Mutating an antibody Fv against a HicA family toxin

The target is a type II toxin-antitoxin system HicA family toxin from an unclassified Idiomarina.

Target sequence: MSAKQKKLDKLLERPKTMKFKDVVSVLESVGFKVYGGGNHGKAYHPEYDVVIILADPHPKKDCKKYFINQVVNLLEELGIKEISQ

Starting heavy and light chains, each numbered sequentially: VH: QVQLVQSGAEVKKPGSSVKVSCKASGGTFSDYAISWVRQAPGQGLEWMGGIFPGLDIRNYAQKFQGRVTITADESTSTAYMELSSLRSEDTAVYYCARGIGFVVISFDSPPDYDDIWGQGTTVTVSS VL: QSALTQPASVSASPGQSITISCTGTSSDVGRLLFVSWYQQHPGKAPKLLIFDSSNRPSGVSHRFSGSKSGNTASLTISGLQAEDEADYYCASKARKDLFVFGTGTKVTVL

In silico complex, binder last:
Amino acid sequence: MSAKQKKLDKLLERPKTMKFKDVVSVLESVGFKVYGGGNHGKAYHPEYDVVIILADPHPKKDCKKYFINQVVNLLEELGIKEISQ
Amino acid sequence: QVQLVQSGAEVKKPGSSVKVSCKASGGTFSDYAISWVRQAPGQGLEWMGGIFPGLDIRNYAQKFQGRVTITADESTSTAYMELSSLRSEDTAVYYCARGIGFVVISFDSPPDYDDIWGQGTTVTVSS
Amino acid sequence: QSALTQPASVSASPGQSITISCTGTSSDVGRLLFVSWYQQHPGKAPKLLIFDSSNRPSGVSHRFSGSKSGNTASLTISGLQAEDEADYYCASKARKDLFVFGTGTKVTVL
């Protein structure tokens, strides 16, 4: 099991905290393209036209629980359980 | 206060084109999608396509591919929909709306969608 | 025919509850994604009632509730009132058209 897959599995467990950079890394590993620029960073999944606004991207900060839950709800709705990259 | 204001009604001949504008006020134009939805008289809603201006991403329903062009101008916060080769079946009310066609979630806020529609633009295609 | 099928009409008396179904009918929408529901009164633009299958935006009455099971989504209107008389549309993401509306349901309050 790859390190990327382990990180996805950890996120899908809905942890109380997870570093912002680690959540972004998981999103990239499942097909999101991450864009910086303008006021907010964005993660975009081209297969589903799903956008995550990464307002106040703080790579070293922990993500809030509600954001982790929203990301996991999104991944579960899409049926994403395995890395694609 | 967020609003979407569309250009006025148009009467067109078959074979011509129409371009409808949708000006957004309020909010950050680069942070949301604008979709175009039409409704023929007595008929249901039909998604035509949309744009996410902040990433310049455009998607079209298969039915309209090749006839519809959707653009945006971030400097004026305005989206446009152009439909070419008009036919009588294209007679409809055309709406722009935000929050349709794309799923958007935000790091700093729980989701609470303010789905906002323009007032509609009537396009009539007749000889 | 639309890939999302709804009943053409539903009617009930004030105070009753109704449920409107929305069913995926093709491979492109057999798995309903990010289901939303819209209300449209005559001559007006649609208004969002439900997003992500069951969530209400601020300002939408708690009488509206949504759910999803398999390839079918449902909108329930409890305590039916005269103002609920309108057309109702579901919508879902679709693989080839990227987004699709249901066929629409006219609700009549008797």

All structures and binding effects here are computed predictions, not measurements.

The predicted interface for heavy S30E, D31T and F102Y is likely worse than that of the starting design. Heavy D31 has a hydrogen bond to target H40 and a salt bridge to K42, whereas threonine only grazes target I53. Heavy Y102 loses the phenylalanine's packing against target D49, and heavy position 30 stays peripheral. Either loss could contribute. The starting design stays.

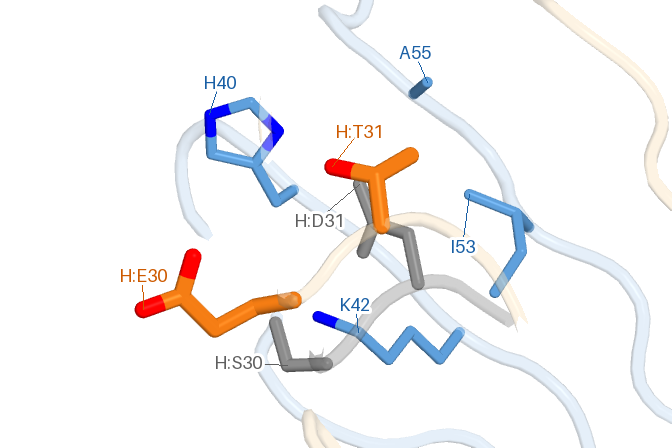
Heavy D31T and S30E near target H40, K42 and I53, with old side chains gray, new ones orange and target residues blue. The close-ups each come from a single predicted structure, whose polar contacts are dashed; a bond that most other predictions lack is treated as absent in the text.

With heavy P110V and light L98I, the Fv is predicted to bind far more loosely. Heavy P110 rests against target Y66, and light L98 just brushes target D49. The mutant cannot be placed reliably, so its contacts are unknown. Proline's rigidity may help shape heavy CDR-H3, but the effects of the mutations cannot be separated. Neither is kept.

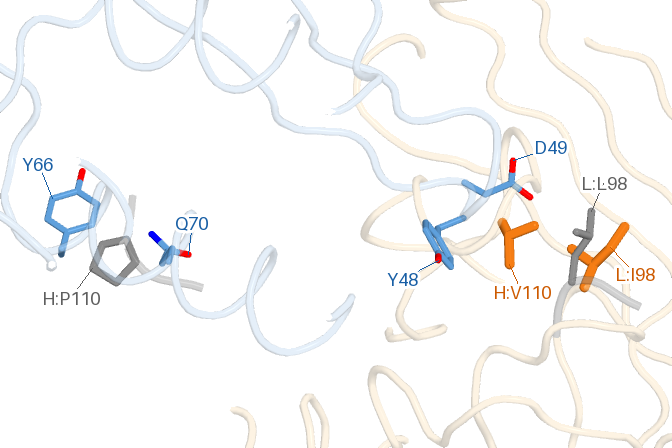
Heavy P110V and light L98I laid onto the earlier pose, near target Y48, D49, Y66 and Q70.

In a word, the prediction for heavy F107N with light D97S is better. Heavy N107 gives up the ring's contacts with target F20 and C63, keeps its backbone bonds to target I53 and Y66, and adds a hydrogen bond to the target A55 backbone. Light D97 has no stable contact, while serine hydrogen-bonds to target P46, E47 and D49. Removing a negative charge plausibly lets that loop approach this acidic patch. Both mutations carry forward.

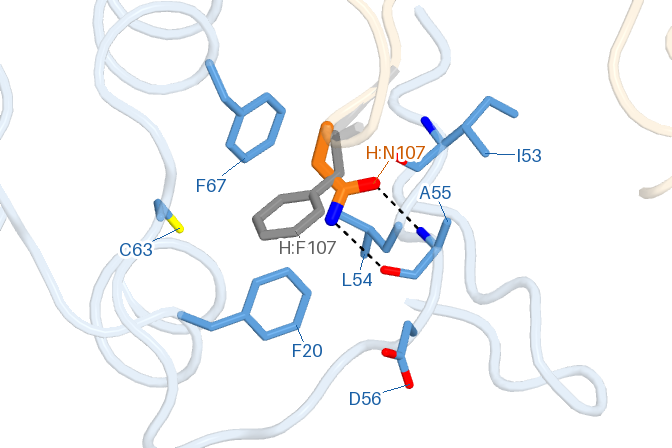
Heavy F107N among target F20, I53, L54, A55, C63 and F67.

Modelled binding under heavy F102I and N107K is impaired relative to the best design so far. Heavy I102 still touches target D49. Heavy K107 lies against target D56 and F67 but loses the hydrogen bonds to I53, A55 and Y66, and packing on target Y44 and V51 thins elsewhere. A long, charged side chain may pull the loop out of position. Both are dropped.

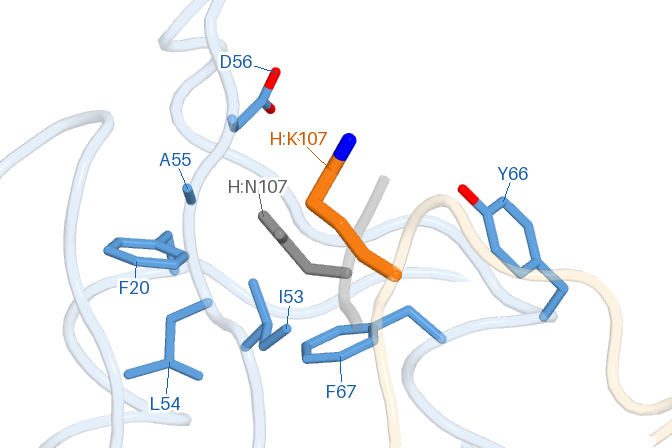
Heavy N107K beside target I53, A55, D56, Y66 and F67.

Binding-wise, the heavy N107F and P110E mutant is predicted to be impaired. Phenylalanine regains target F20 and C63 but cannot make asparagine's side-chain bond to the A55 backbone. Heavy E110 scarcely reaches target Y66, and heavy V104 loses target V51. This fits a preference for a hydrogen-bonding side chain at heavy 107, although losing the proline could also explain it. Neither is kept.

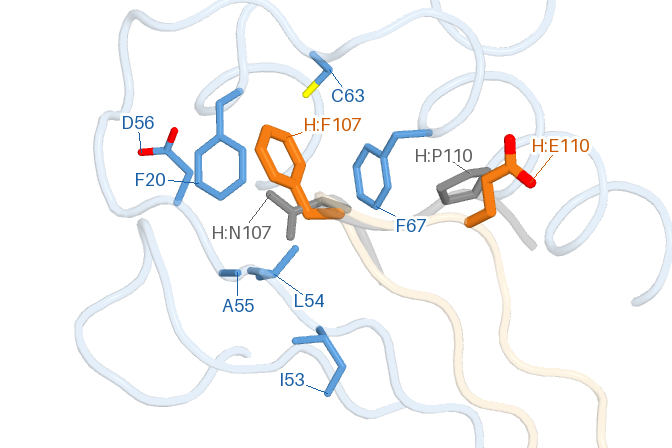
Heavy N107F and P110E, with target F20, L54, A55, C63 and F67.

For heavy N107D and S109R, the computed call is weakened binding relative to the best design so far. Heavy D107 retains asparagine's contacts and adds a salt bridge to target K61, while heavy R109 keeps the backbone bond to target Y66. Light S97 stops packing against target D49. These contacts do not readily explain the decline; partly burying a charge beside target L54 and F67 is a possible cost. Both are dropped.

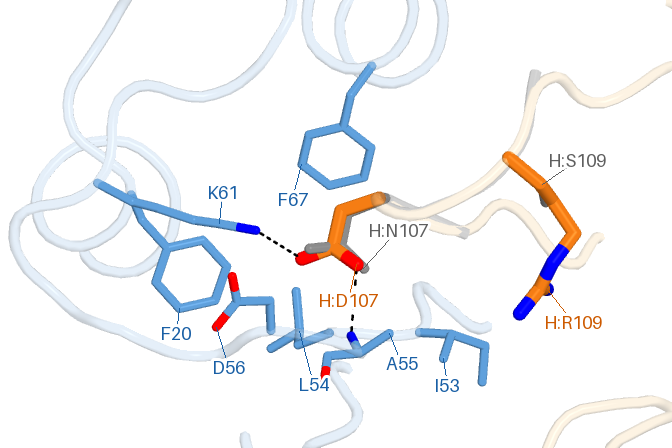
Heavy N107D and S109R, with target L54, A55, D56, K61 and F67.

The modelled interface for heavy D31N and V103K is likely better than that of the best design so far. Heavy N31 stays against target I53 but loses the bonds to H40 and K42, so these appear dispensable. Heavy K103, like valine, pairs its backbone with target D49 and V51 and lies against V50. No new contact explains the gain, though a more positive binder may suit the acidic region around target D49. Both carry forward.

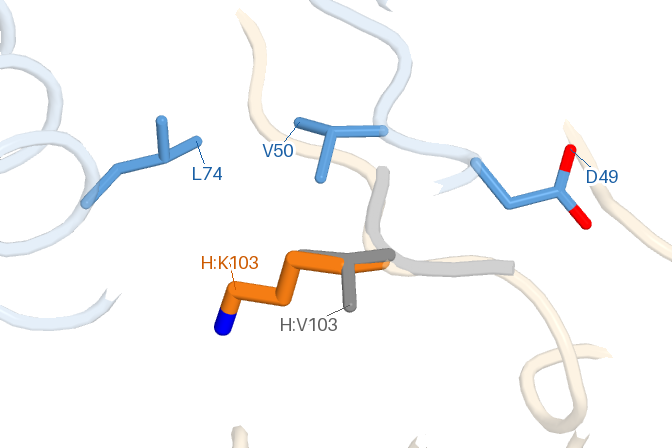
Heavy V103K beside target D49, V50 and L74.

With heavy L55K and I105F, the Fv is expected to bind far more loosely. Heavy L55 sits against target Y35, K42, Y44 and V51. Heavy I105 bonds to the target strand's backbone and fits among target I52, Q70, V71 and L74. No trustworthy pose emerges for the mutant. The lysine may be repelled by target K42, or phenylalanine may be too bulky between strand and helix. Neither is kept.

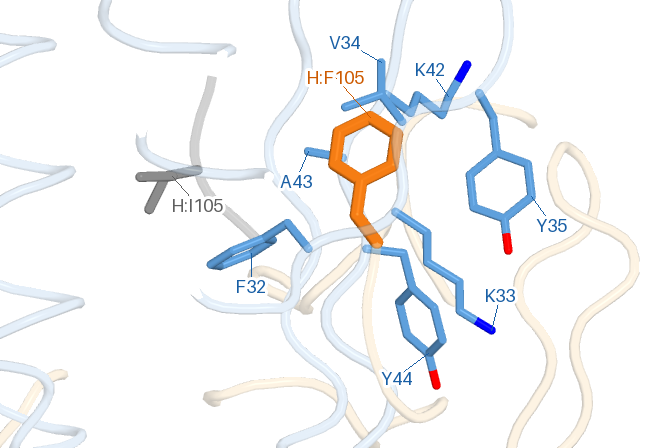
The heavy I105F mutant laid onto the earlier pose, with target Y35, K42 and Y44.

Summed up in a word, the prediction for heavy V104L and Y113T is worse. Heavy L104 touches target V51 and I53 just as valine does, and heavy T113 loses only a glancing contact with target Q70. Light S97 trades a hydrogen bond to target E47 for one to D49. The contacts give no clear cause, though beta-branched valine may better support an extended strand. Both are dropped.

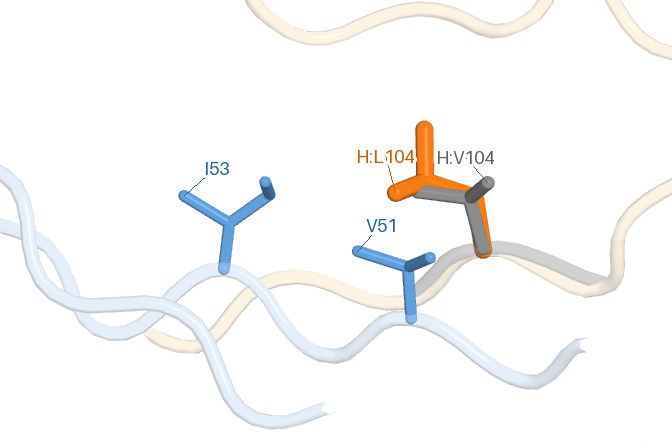
Heavy V104L against target V51 and I53.

Predicted binding under heavy F52V, N59K and P110W is severely impaired. In the best design so far, heavy F52 covers target K42 and V51, heavy N59 hydrogen-bonds to target D49, and heavy P110 only skims target Y66. The mutant's placement is too uncertain to read. Lost aromatic surface, a lost hydrogen bond or a reshaped loop could each be responsible. None is kept.

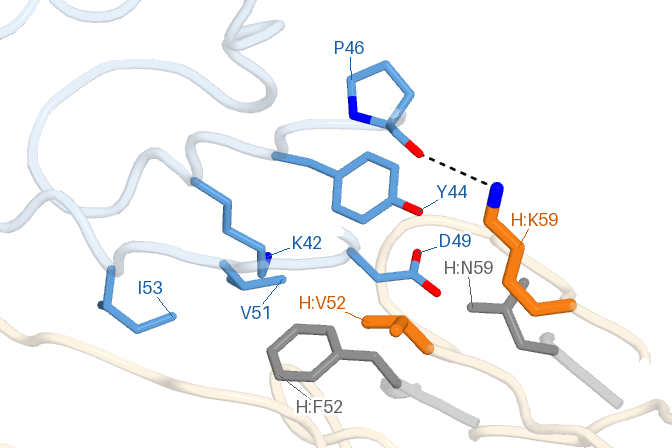
Heavy N59K and F52V near target K42, Y44, D49 and V51.

As for binding, the heavy L55P and F102W mutant is modelled as greatly impaired. Heavy P55 retains target K42 but loses Y35, Y44 and V51. Heavy W102 still meets target D49, yet neighbouring heavy K103 loses its backbone bond to that residue, and heavy I105 and S106 lose packing too. The disturbance seems to involve both CDR-H2 and CDR-H3. Both mutations are dropped.

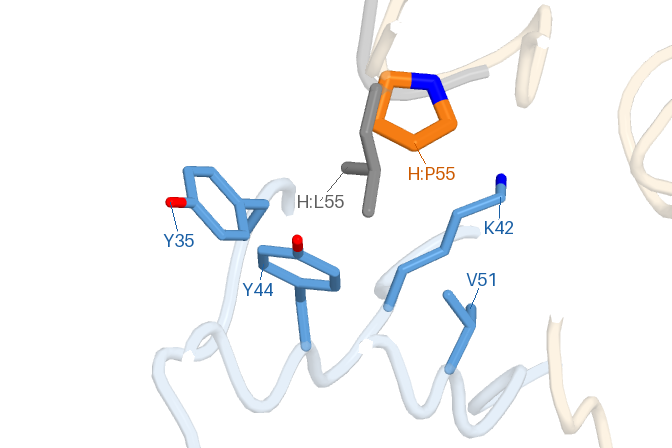
Heavy L55P beside target Y35, K42, Y44 and V51.

For the reversions heavy K103V and light S97D, the predicted call is weakened binding. Heavy V103 makes the same contacts as lysine, while light D97 loses serine's hold on target P46, E47 and D49. The visible loss is on the light chain, but both mutations make the binder more negative near an acidic patch, so both may matter. Heavy K103 and light S97 stay.

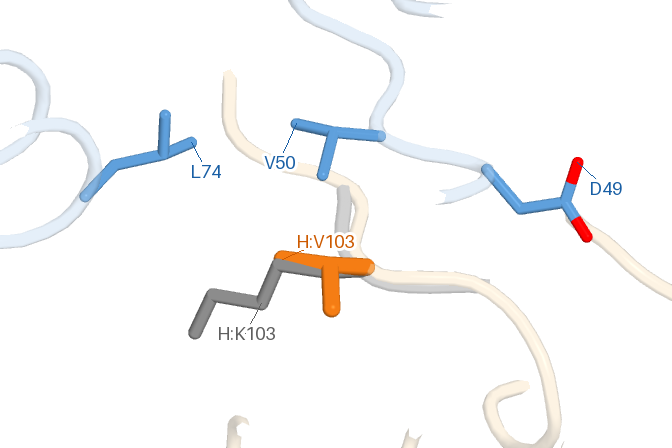
Heavy K103V beside target D49, V50 and L74.

The computed interface for heavy S106A, heavy N107S and light A94L is likely better than that of the best design so far. Heavy A106 remains against target I53. Heavy S107 keeps the bond to the target A55 backbone, adds a side-chain bond to the I53 backbone, and packs with target F20 and F67. Light L94 has no lasting target contact, though heavy F102 gains target Y44 and light L33 gains target L78. A small hydroxyl may fit the strand edge especially well, but the credit cannot be divided. All carry forward.

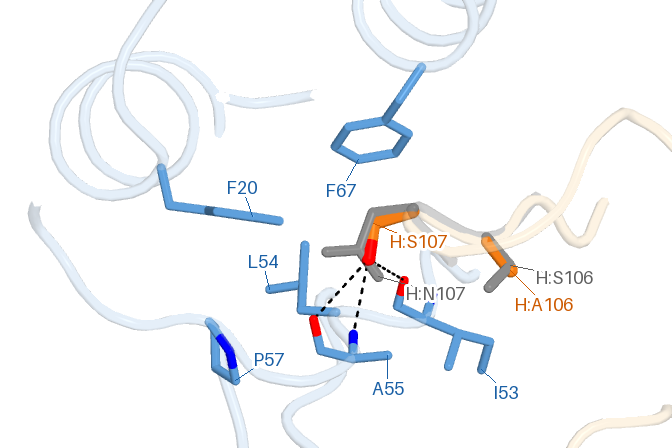
Heavy N107S and S106A among target F20, I53, A55 and F67.

With heavy F102K, heavy K103M and light S97N, the Fv is predicted to bind much more loosely. Heavy K102 loses the ring's packing against target Y44 and D49, heavy M103 loses the backbone pairing with target D49 and V51, and light N97 only brushes the target loop that serine bonds to. Methionine has the same backbone groups as lysine, so the lost pairing suggests that this stretch has shifted. None is kept.

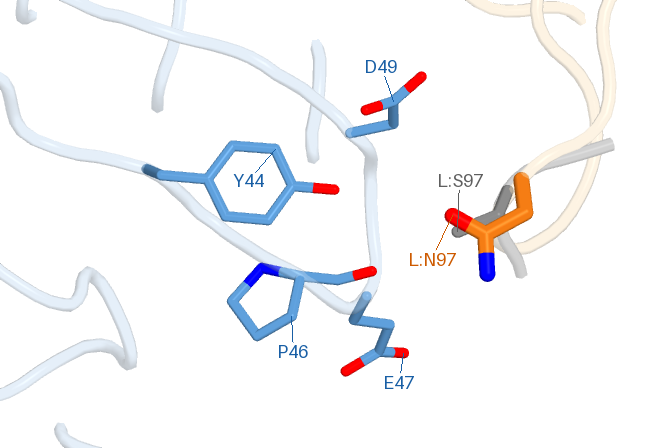
Light S97N near target Y44, P46, E47 and D49.

In short, the prediction for heavy N31F, F102L and V104P is far worse. Heavy F31 adds contact with target H40, and heavy L102 moves from target Y44 and D49 to V50 and L74. Heavy P104 loses target V51 and I53, while heavy K103 and I105 both lose backbone bonds to the target. Proline lacks an amide hydrogen and restricts the backbone, so it plausibly disrupts the strand pairing. All are dropped.

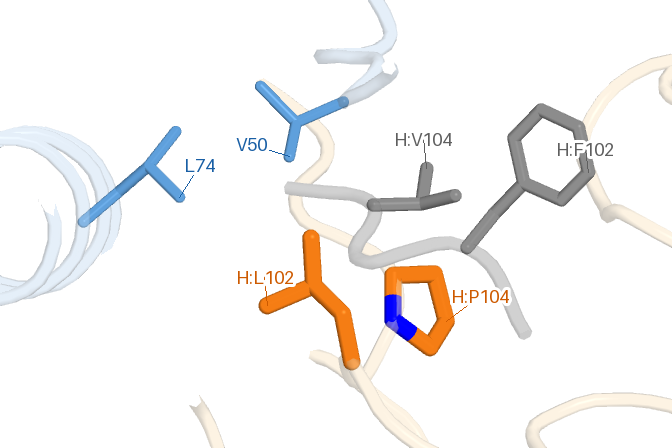
Heavy F102L and V104P near target V50 and L74, with the old binder laid onto the new pose.

Expected binding under light L32F and S97R is roughly preserved. Light F32, like leucine, hardly reaches target E77. Light R97 gains a salt bridge to target D49 but loses the bond to the P46 backbone. Elsewhere, heavy F102 loses target Y44, and light F34 replaces heavy I105 against target L74. Gains and losses may cancel, and the best design so far stands.

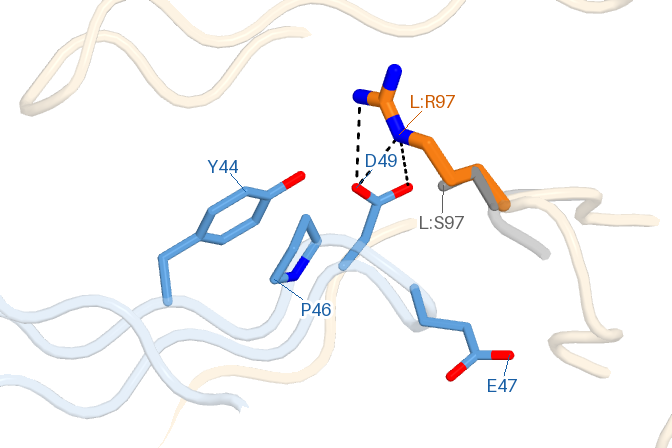
Light S97R near target Y44, P46, E47 and D49.

The best design overall carries heavy D31N, V103K, S106A and F107S, with light A94L and D97S. It is predicted to bind far better than the start, with a confidently modelled interface.

Final sequences: VH: QVQLVQSGAEVKKPGSSVKVSCKASGGTFSNYAISWVRQAPGQGLEWMGGIFPGLDIRNYAQKFQGRVTITADESTSTAYMELSSLRSEDTAVYYCARGIGFKVIASDSPPDYDDIWGQGTTVTVSS VL: QSALTQPASVSASPGQSITISCTGTSSDVGRLLFVSWYQQHPGKAPKLLIFDSSNRPSGVSHRFSGSKSGNTASLTISGLQAEDEADYYCASKLRKSLFVFGTGTKVTVL

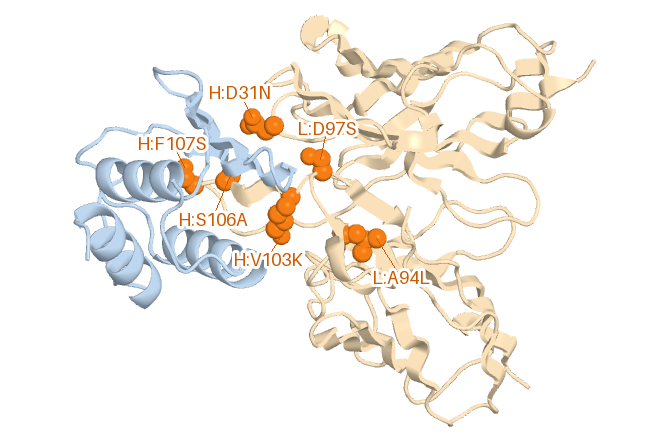
The whole final complex, with the target pale blue, the binder pale orange and side chains that differ from the start as orange spheres.

The predictions favor an extended heavy CDR-H3 whose backbone, at positions 103, 105 and 107, pairs with target D49, V51 and I53. Branched hydrophobic side chains at heavy V104 and I105 supply packing along that strand. Lysine is favored at heavy 103, and a small, neutral hydrogen-bonding residue at heavy 107, where serine reaches the target backbone. Because every mutant combines mutations, these individual preferences remain inferences.

Around that core, the predictions favor hydrophobic heavy F52, L55, I57 and F102 over the target face bearing Y35, K42, Y44 and V51, with heavy N59 bonding to target D49. Light L33 and F34 cover target E77 and L78, while light K68 and K93 form salt bridges to target E77 and D49, respectively. Serine suits light 97, and arginine appears tolerated.

The changes to avoid, on these predictions, are aspartate at light 97, charge or bulk at heavy 107, and proline at heavy 55 or 104. Replacing heavy F52, L55, N59, F102, V104, I105 or P110 also calls for caution, since every mutant that does so is predicted to bind less well.